User: The target is ImmR, an HTH-type transcriptional regulator from Bacillota, with this sequence: MNILGKRIKQLREENHLNQIELAKTLNISNTTLSQYETGQRVPSDDVKIKICKIFNVTLDYLLGVSETRNYETETIAAHHDGEEFTNEELEEIEAFKEFVKSRRNK
The starting design is a 92-residue minibinder: SDEEEEAAAIKELARLLTKMRGLRRSIIVVMNDDDDEEVNKAVIRELLSDLITHYNLFRSLAKKMGFSHPGLDRILYEYAKFKDDVKKILAQ
Where do they meet?

Reply: The binder's three helices contact two areas of the target. One has the hydrophobic Phe96 and Phe99, with Glu89, Glu92 and Arg103 nearby. The other includes His16, Glu21, Lys24, Thr25 and Ile54. All structures and outcomes here are computed, not measured. Each trial makes one or more swaps in the running best and is compared with it.

User: The first trial is Ile10Tyr. In the binder's first helix, Ile10 packs against target Phe99 and Arg103. What happens?

Reply: The predicted effect is strongly negative, and no reliable binding arrangement emerges. Tyrosine's long, polar-tipped ring probably fits badly in a space that suits a compact aliphatic side chain.

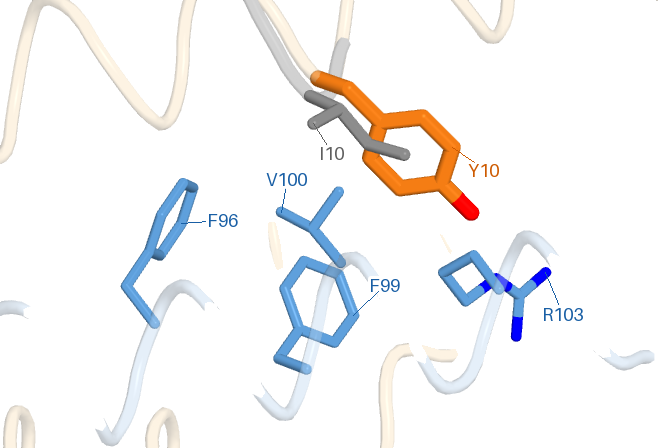
Ile10Tyr, overlaid on the earlier pose near target Phe96, Phe99, Val100 and Arg103, with the old side chain gray, the new one orange and target residues blue. Dashes in these pictures mark polar contacts in a single prediction; some don't hold up in repeat predictions, and the text doesn't count them.

User: What about Val39His, in the second helix, where valine only grazes target Asn27?

Reply: The modelled interface improves, making this the running best. His39 rests against target Lys24 and hydrogen-bonds to its backbone, which valine's side chain cannot do. That added reach and polarity may explain the gain, though contacts shift elsewhere too: binder Arg25 gains a salt bridge to target Glu83, while binder Lys19 loses one to Glu21.

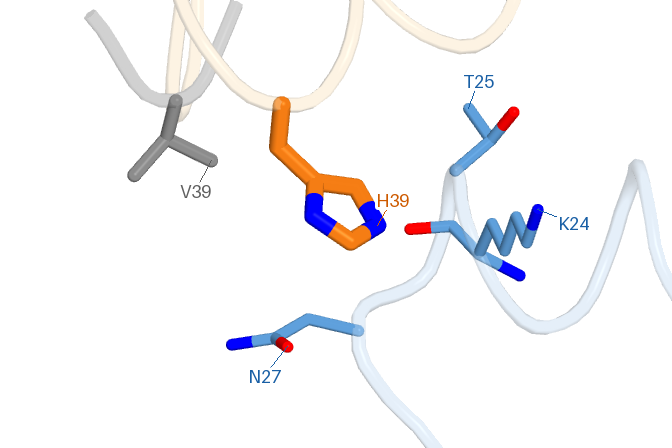
Val39His beside target Lys24, Thr25 and Asn27.

User: In the third helix, Tyr79 leans on target Glu92 and hydrogen-bonds to it. How does Tyr79Phe fare?

Reply: It is a much poorer predicted binder, with no dependable placement on the target. Only the hydroxyl is removed, which suggests that its bond to the glutamate matters.

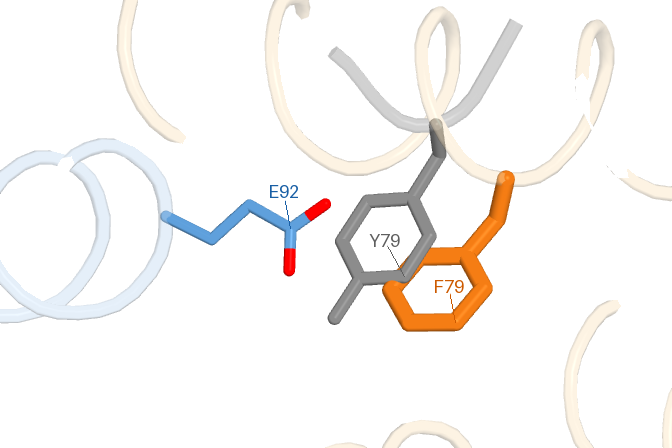
Tyr79Phe beside target Glu92.

User: Next is Arg25Lys/Arg74Asp. Arg25, in the first helix, forms salt bridges with target Glu83 and Glu89, bonds to the backbone of Glu14 and Glu84, and touches Asn15. Arg74, in the third, pairs with target Glu91.

Reply: The modelled interface deteriorates sharply, leaving the pose uncertain. Lysine offers fewer hydrogen-bonding directions than arginine, and aspartate brings negative charge toward a glutamate. Either could be responsible.

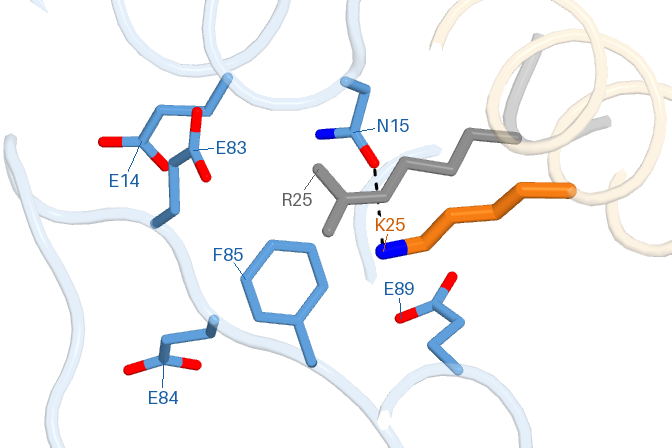
Arg25Lys among target Glu14, Asn15, Glu83, Glu84, Phe85 and Glu89.

User: And Ser26Leu? This first-helix serine bonds to the backbone of target Asn15 and His16 and touches target Leu17.

Reply: The variant is a better predicted binder and becomes the running best. Leu26 nestles against target Leu17, Glu21, Thr25 and Ile54, while binder Lys19 picks up a bond to the backbone of target His16. Filling this partly hydrophobic patch seems to be worth more than serine's hydrogen bonds.

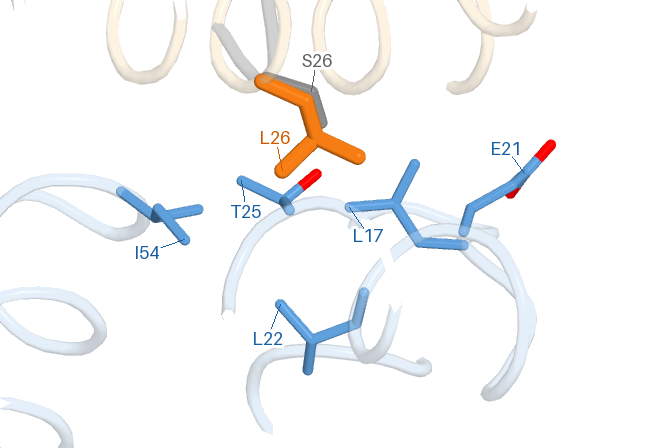
Ser26Leu near target Leu17, Glu21, Leu22, Thr25 and Ile54, with the old binder overlaid on the new pose.

User: Lys19, also in the first helix, now lies against target His16, bonds to its backbone and forms a salt bridge with Glu21. What does Lys19Arg do?

Reply: The predicted effect is negative. Arginine keeps the same contacts, so nothing local explains it. Further along, binder Arg21 loses touch with target Ile93, and binder Arg25 loses its bond to the backbone of target Glu84.

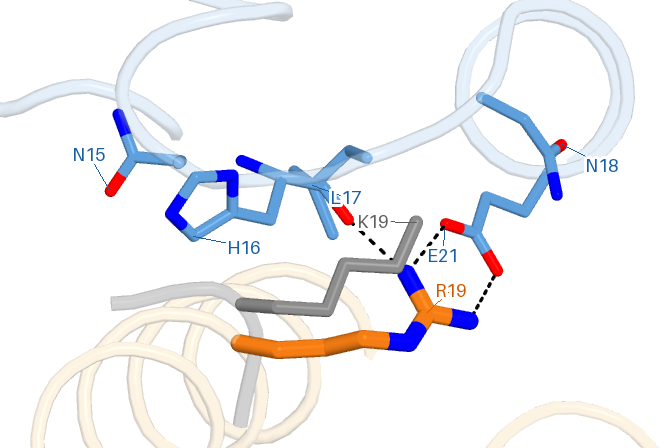
Lys19Arg near target Asn15, His16, Leu17, Asn18 and Glu21.

User: How about Val43Thr, in the second helix, where valine sits against target Lys24?

Reply: The modelled interface deteriorates. Thr43 only brushes target Lys24 and Thr25, and binder Leu23 loses contact with target Leu17. Replacing a methyl with a hydroxyl may loosen the packing in this setting.

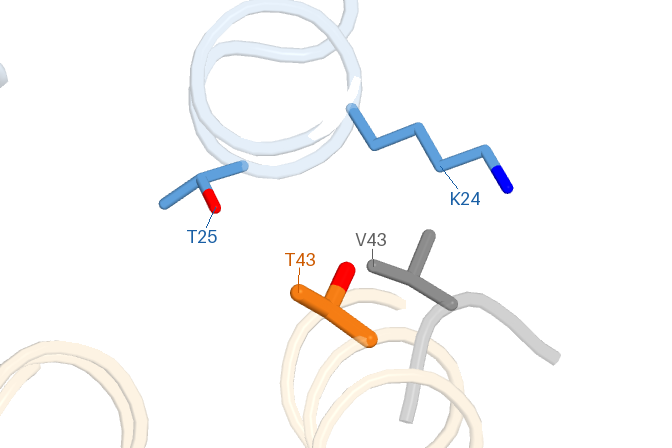
Val43Thr beside target Lys24 and Thr25.

User: Asp50, in the same helix, sits near target Glu21, which is also negative. What comes of Asp50Tyr?

Reply: It gives a poorer predicted binder. Tyr50 removes the like-charge pairing and rests on target Glu21, so the contacts don't account for the result. A bulky ring may simply be unsuitable there.

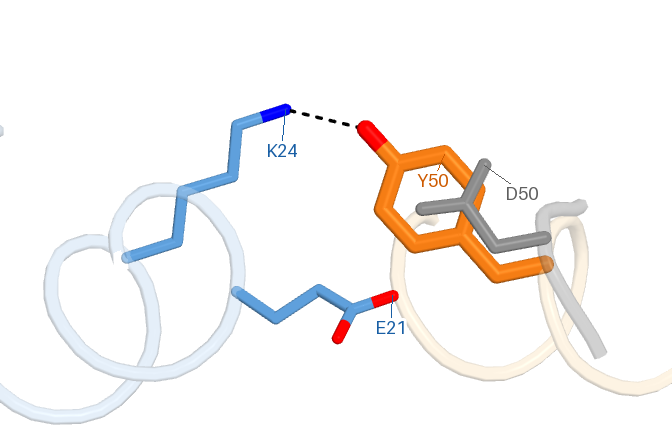
Asp50Tyr beside target Glu21 and Lys24.

User: Now Arg21Val/Leu23His, both in the first helix. Arg21 lies along target Phe85, Glu89 and Ile93 and forms a salt bridge with Glu92. Leu23 touches target Leu17 and Glu21.

Reply: The predicted effect is heavily negative, and the complex cannot be placed with confidence. Valine lacks arginine's reach and charge, and histidine brings polarity to a hydrophobic contact. The trial cannot separate these possible costs.

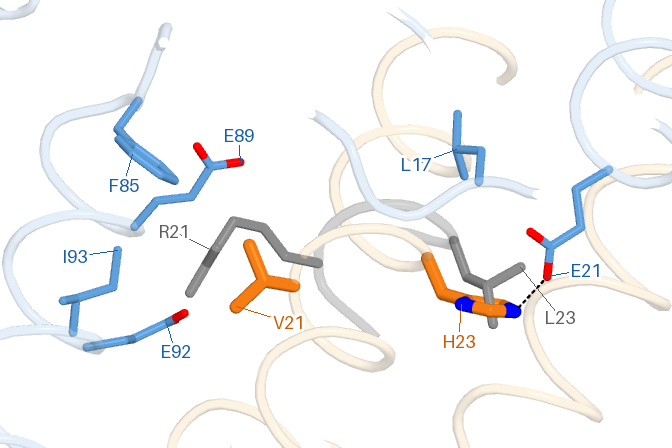
Arg21Val/Leu23His with target Leu17, Glu21, Phe85, Glu89, Glu92 and Ile93.

User: What of Gly71Ile/Ile75Val, in the third helix? Gly71 hardly reaches target Ala95, while Ile75 packs against Ala95 and Phe96.

Reply: The modelled interface deteriorates. Ile71 reaches target Ala95 and Glu98, but Val75 has no consistent partner, and binder Ile10 and Leu13 lose target Phe99. Moving the bulk along the helix may disturb the fit around the phenylalanines, though neither swap is tested alone.

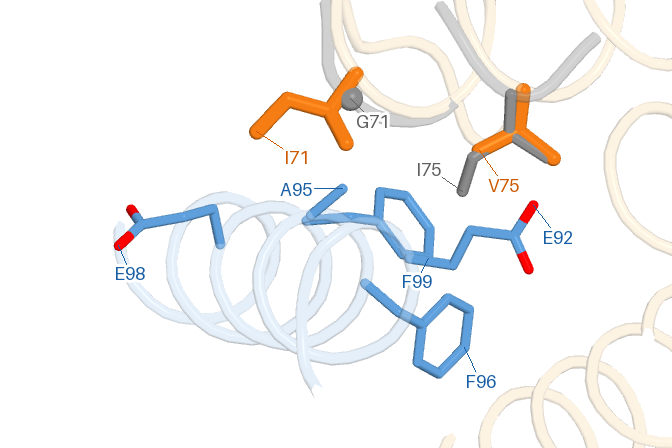
Gly71Ile/Ile75Val with target Glu92, Ala95, Phe96, Glu98 and Phe99.

User: Back at Val43, which touches target Lys24, what does Val43Tyr give?

Reply: A far poorer predicted binder. Tyr43 contacts target Lys24 and Thr25 and hydrogen-bonds to Thr25 and the backbone of Glu21. However, binder Leu23, Val30 and His39 lose links to target Leu17, Thr25 and Asn27, respectively. The large ring probably makes its own contacts at its neighbours' expense.

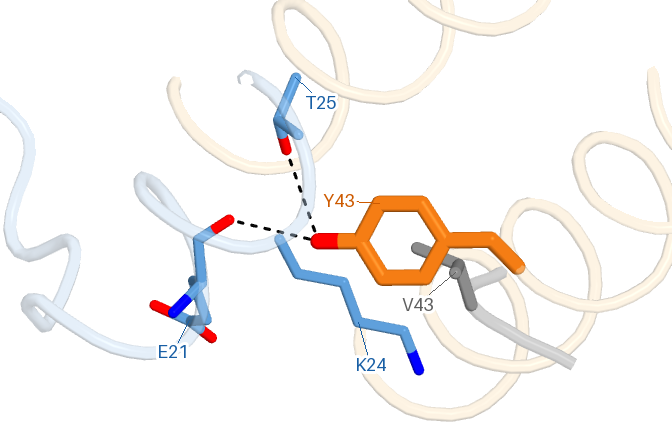
Val43Tyr beside target Glu21, Lys24 and Thr25.

User: Then comes Glu6Arg/Tyr79Phe. Glu6, early in the first helix, forms a salt bridge with target Arg103, and Tyr79 still bonds to target Glu92.

Reply: The predicted effect is negative. Arg6 puts positive charge beside target Arg103, Phe79 scarcely meets Glu92, and binder Phe58 loses target Phe96. Both swaps remove a polar partnership. Still, the setback is smaller than for Tyr79Phe alone in an earlier design, so losing the hydroxyl does not always abolish the modelled pose.

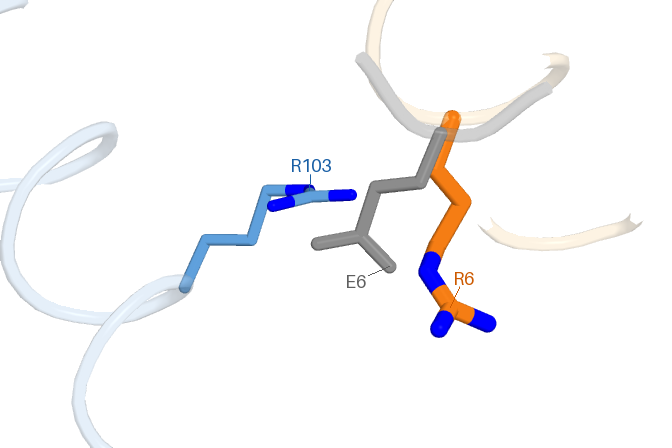
Glu6Arg beside target Arg103.

User: What about Ala14Gln/Lys19Arg/Tyr55Arg? Ala14, in the first helix, touches target Phe96, and Lys19 engages target His16 and Glu21. Tyr55, in the second helix, has no consistent target contact.

Reply: The modelled interface improves greatly, and all three swaps enter the running best. Gln14 still touches target Phe96, Arg19 keeps lysine's partners, and Arg55 has no steady partner, so the contacts leave the gain unexplained. Lys19Arg alone was unfavorable, which points to the other swaps or to the combination.

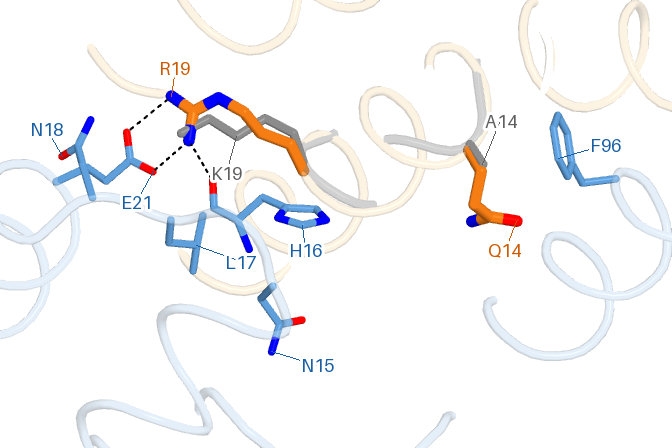
Lys19Arg and Ala14Gln with target Asn15, His16, Leu17, Asn18, Glu21 and Phe96.

User: And Asp50Asn/Arg74Lys? Asp50 remains near the like charge of target Glu21, and Arg74 now only skims target Glu91.

Reply: The predicted effect is positive, and this becomes the running best. Asn50 is neutral and lightly touches target Glu21, Lys74 forms a salt bridge with target Glu91, and binder Glu46 gains packing against target Lys24. Removing repulsion without adding bulk could help, as could the new ion pair, but neither is isolated.

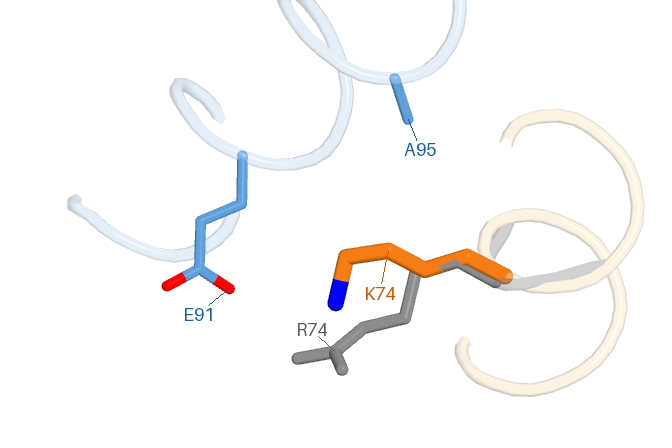
Arg74Lys beside target Glu91 and Ala95.

User: Next is Glu6Asp/Arg15Lys/Phe58His. Glu6 pairs with target Arg103, Arg15 in the first helix rests on target His16, and Phe58 in the second packs against target Phe96.

Reply: The result is a poorer predicted binder, and its pose shifts. Asp6 touches target Val100 and pairs with Arg104, Lys15 stays on His16, and His58 bonds to Glu92. Binder Ile10 and Leu13 both lose target Phe99. The new polar contacts apparently fail to make up for the lost hydrophobic packing, whichever swap drives the shift.

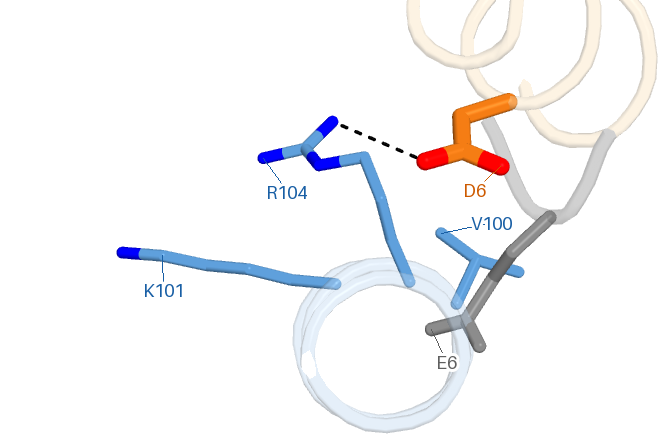
Glu6Asp near target Val100, Lys101 and Arg104, with the old binder overlaid on the new pose.

User: How does Glu6Leu/Leu23Ala/Lys74Pro fare? Glu6 and Lys74 form salt bridges with target Arg103 and Glu91, and Leu23 touches target Leu17.

Reply: The modelled interface deteriorates severely, with no trustworthy pose. The swaps remove the charges behind those bridges, shrink a hydrophobic side chain and put proline in a helix. Any of these might contribute.

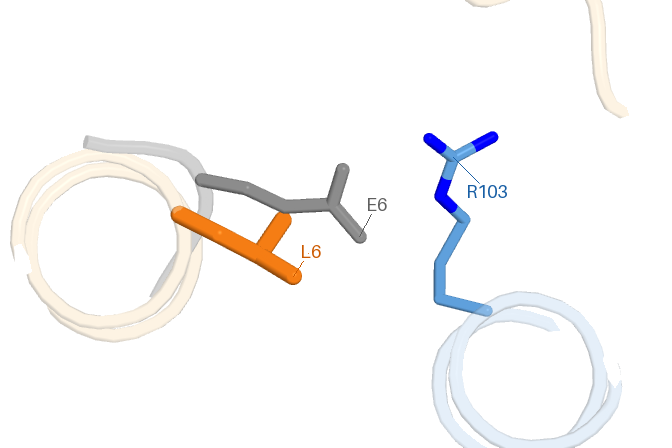
Glu6Leu beside target Arg103, with the variant overlaid on the earlier pose.

User: Glu78, in the third helix, lies near another negative residue, target Glu88. What does Glu78His do?

Reply: The predicted effect is about neutral, so the running best stays. His78 removes the like-charge pairing and makes only glancing contact with target Glu91. That repulsion probably costs little.

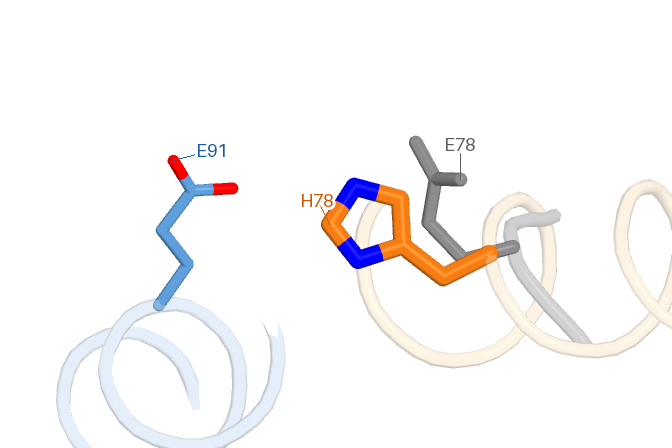
Glu78His beside target Glu91.

User: What about Val43Thr on the present running best, where valine still touches target Lys24?

Reply: The modelled interface comes out much the same, and the swap is not kept. Thr43 holds on to target Lys24, and binder His39 gains a bond to that residue's backbone. Since the same swap was unfavorable earlier, tolerance for threonine seems to depend on the surrounding design.

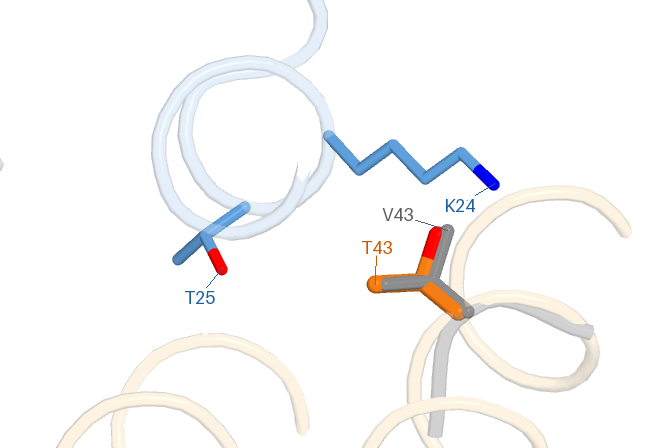
Val43Thr beside target Lys24 and Thr25.

User: Which design is best overall?

Reply: The one carrying Ala14Gln/Lys19Arg/Ser26Leu/Val39His/Asp50Asn/Tyr55Arg/Arg74Lys. It is a far better predicted binder than the start, with a confidently modelled interface. Its sequence is: SDEEEEAAAIKELQRLLTRMRGLRRLIIVVMNDDDDEEHNKAVIRELLSNLITHRNLFRSLAKKMGFSHPGLDKILYEYAKFKDDVKKILAQ

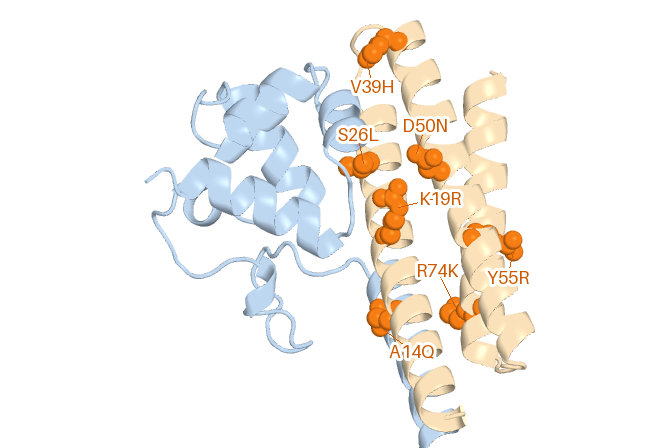
The whole final complex, with the target pale blue, the binder pale orange and side chains that differ from the start as orange spheres.

User: So what does this target want from a binder?

Reply: The predictions favor hydrophobic cover for target Phe96 and Phe99, supplied by binder Ile10, Leu13, Leu17, Phe58, Phe67, Leu72 and Ile75. Around that, they favor complementary polar groups: binder Arg21, Arg24 and the Tyr79 hydroxyl at target Glu92, binder Arg25 at Glu89, Lys74 at Glu91, and Glu6 at Arg103. Several of these are tested only in combination, or not at all.

In the other area, they favor binder Leu26 against target Leu17, Thr25 and Ile54, histidine at binder position 39 near target Lys24 and Asn27, and a small side chain at binder position 43. Binder Gln14, Arg19 and Arg55 are supported only as a group, as are Asn50 and Lys74.

They disfavor tyrosine at binder positions 10, 43 and 50, losing the Tyr79 hydroxyl, and combinations that remove salt bridges or pull the binder away from target Phe99.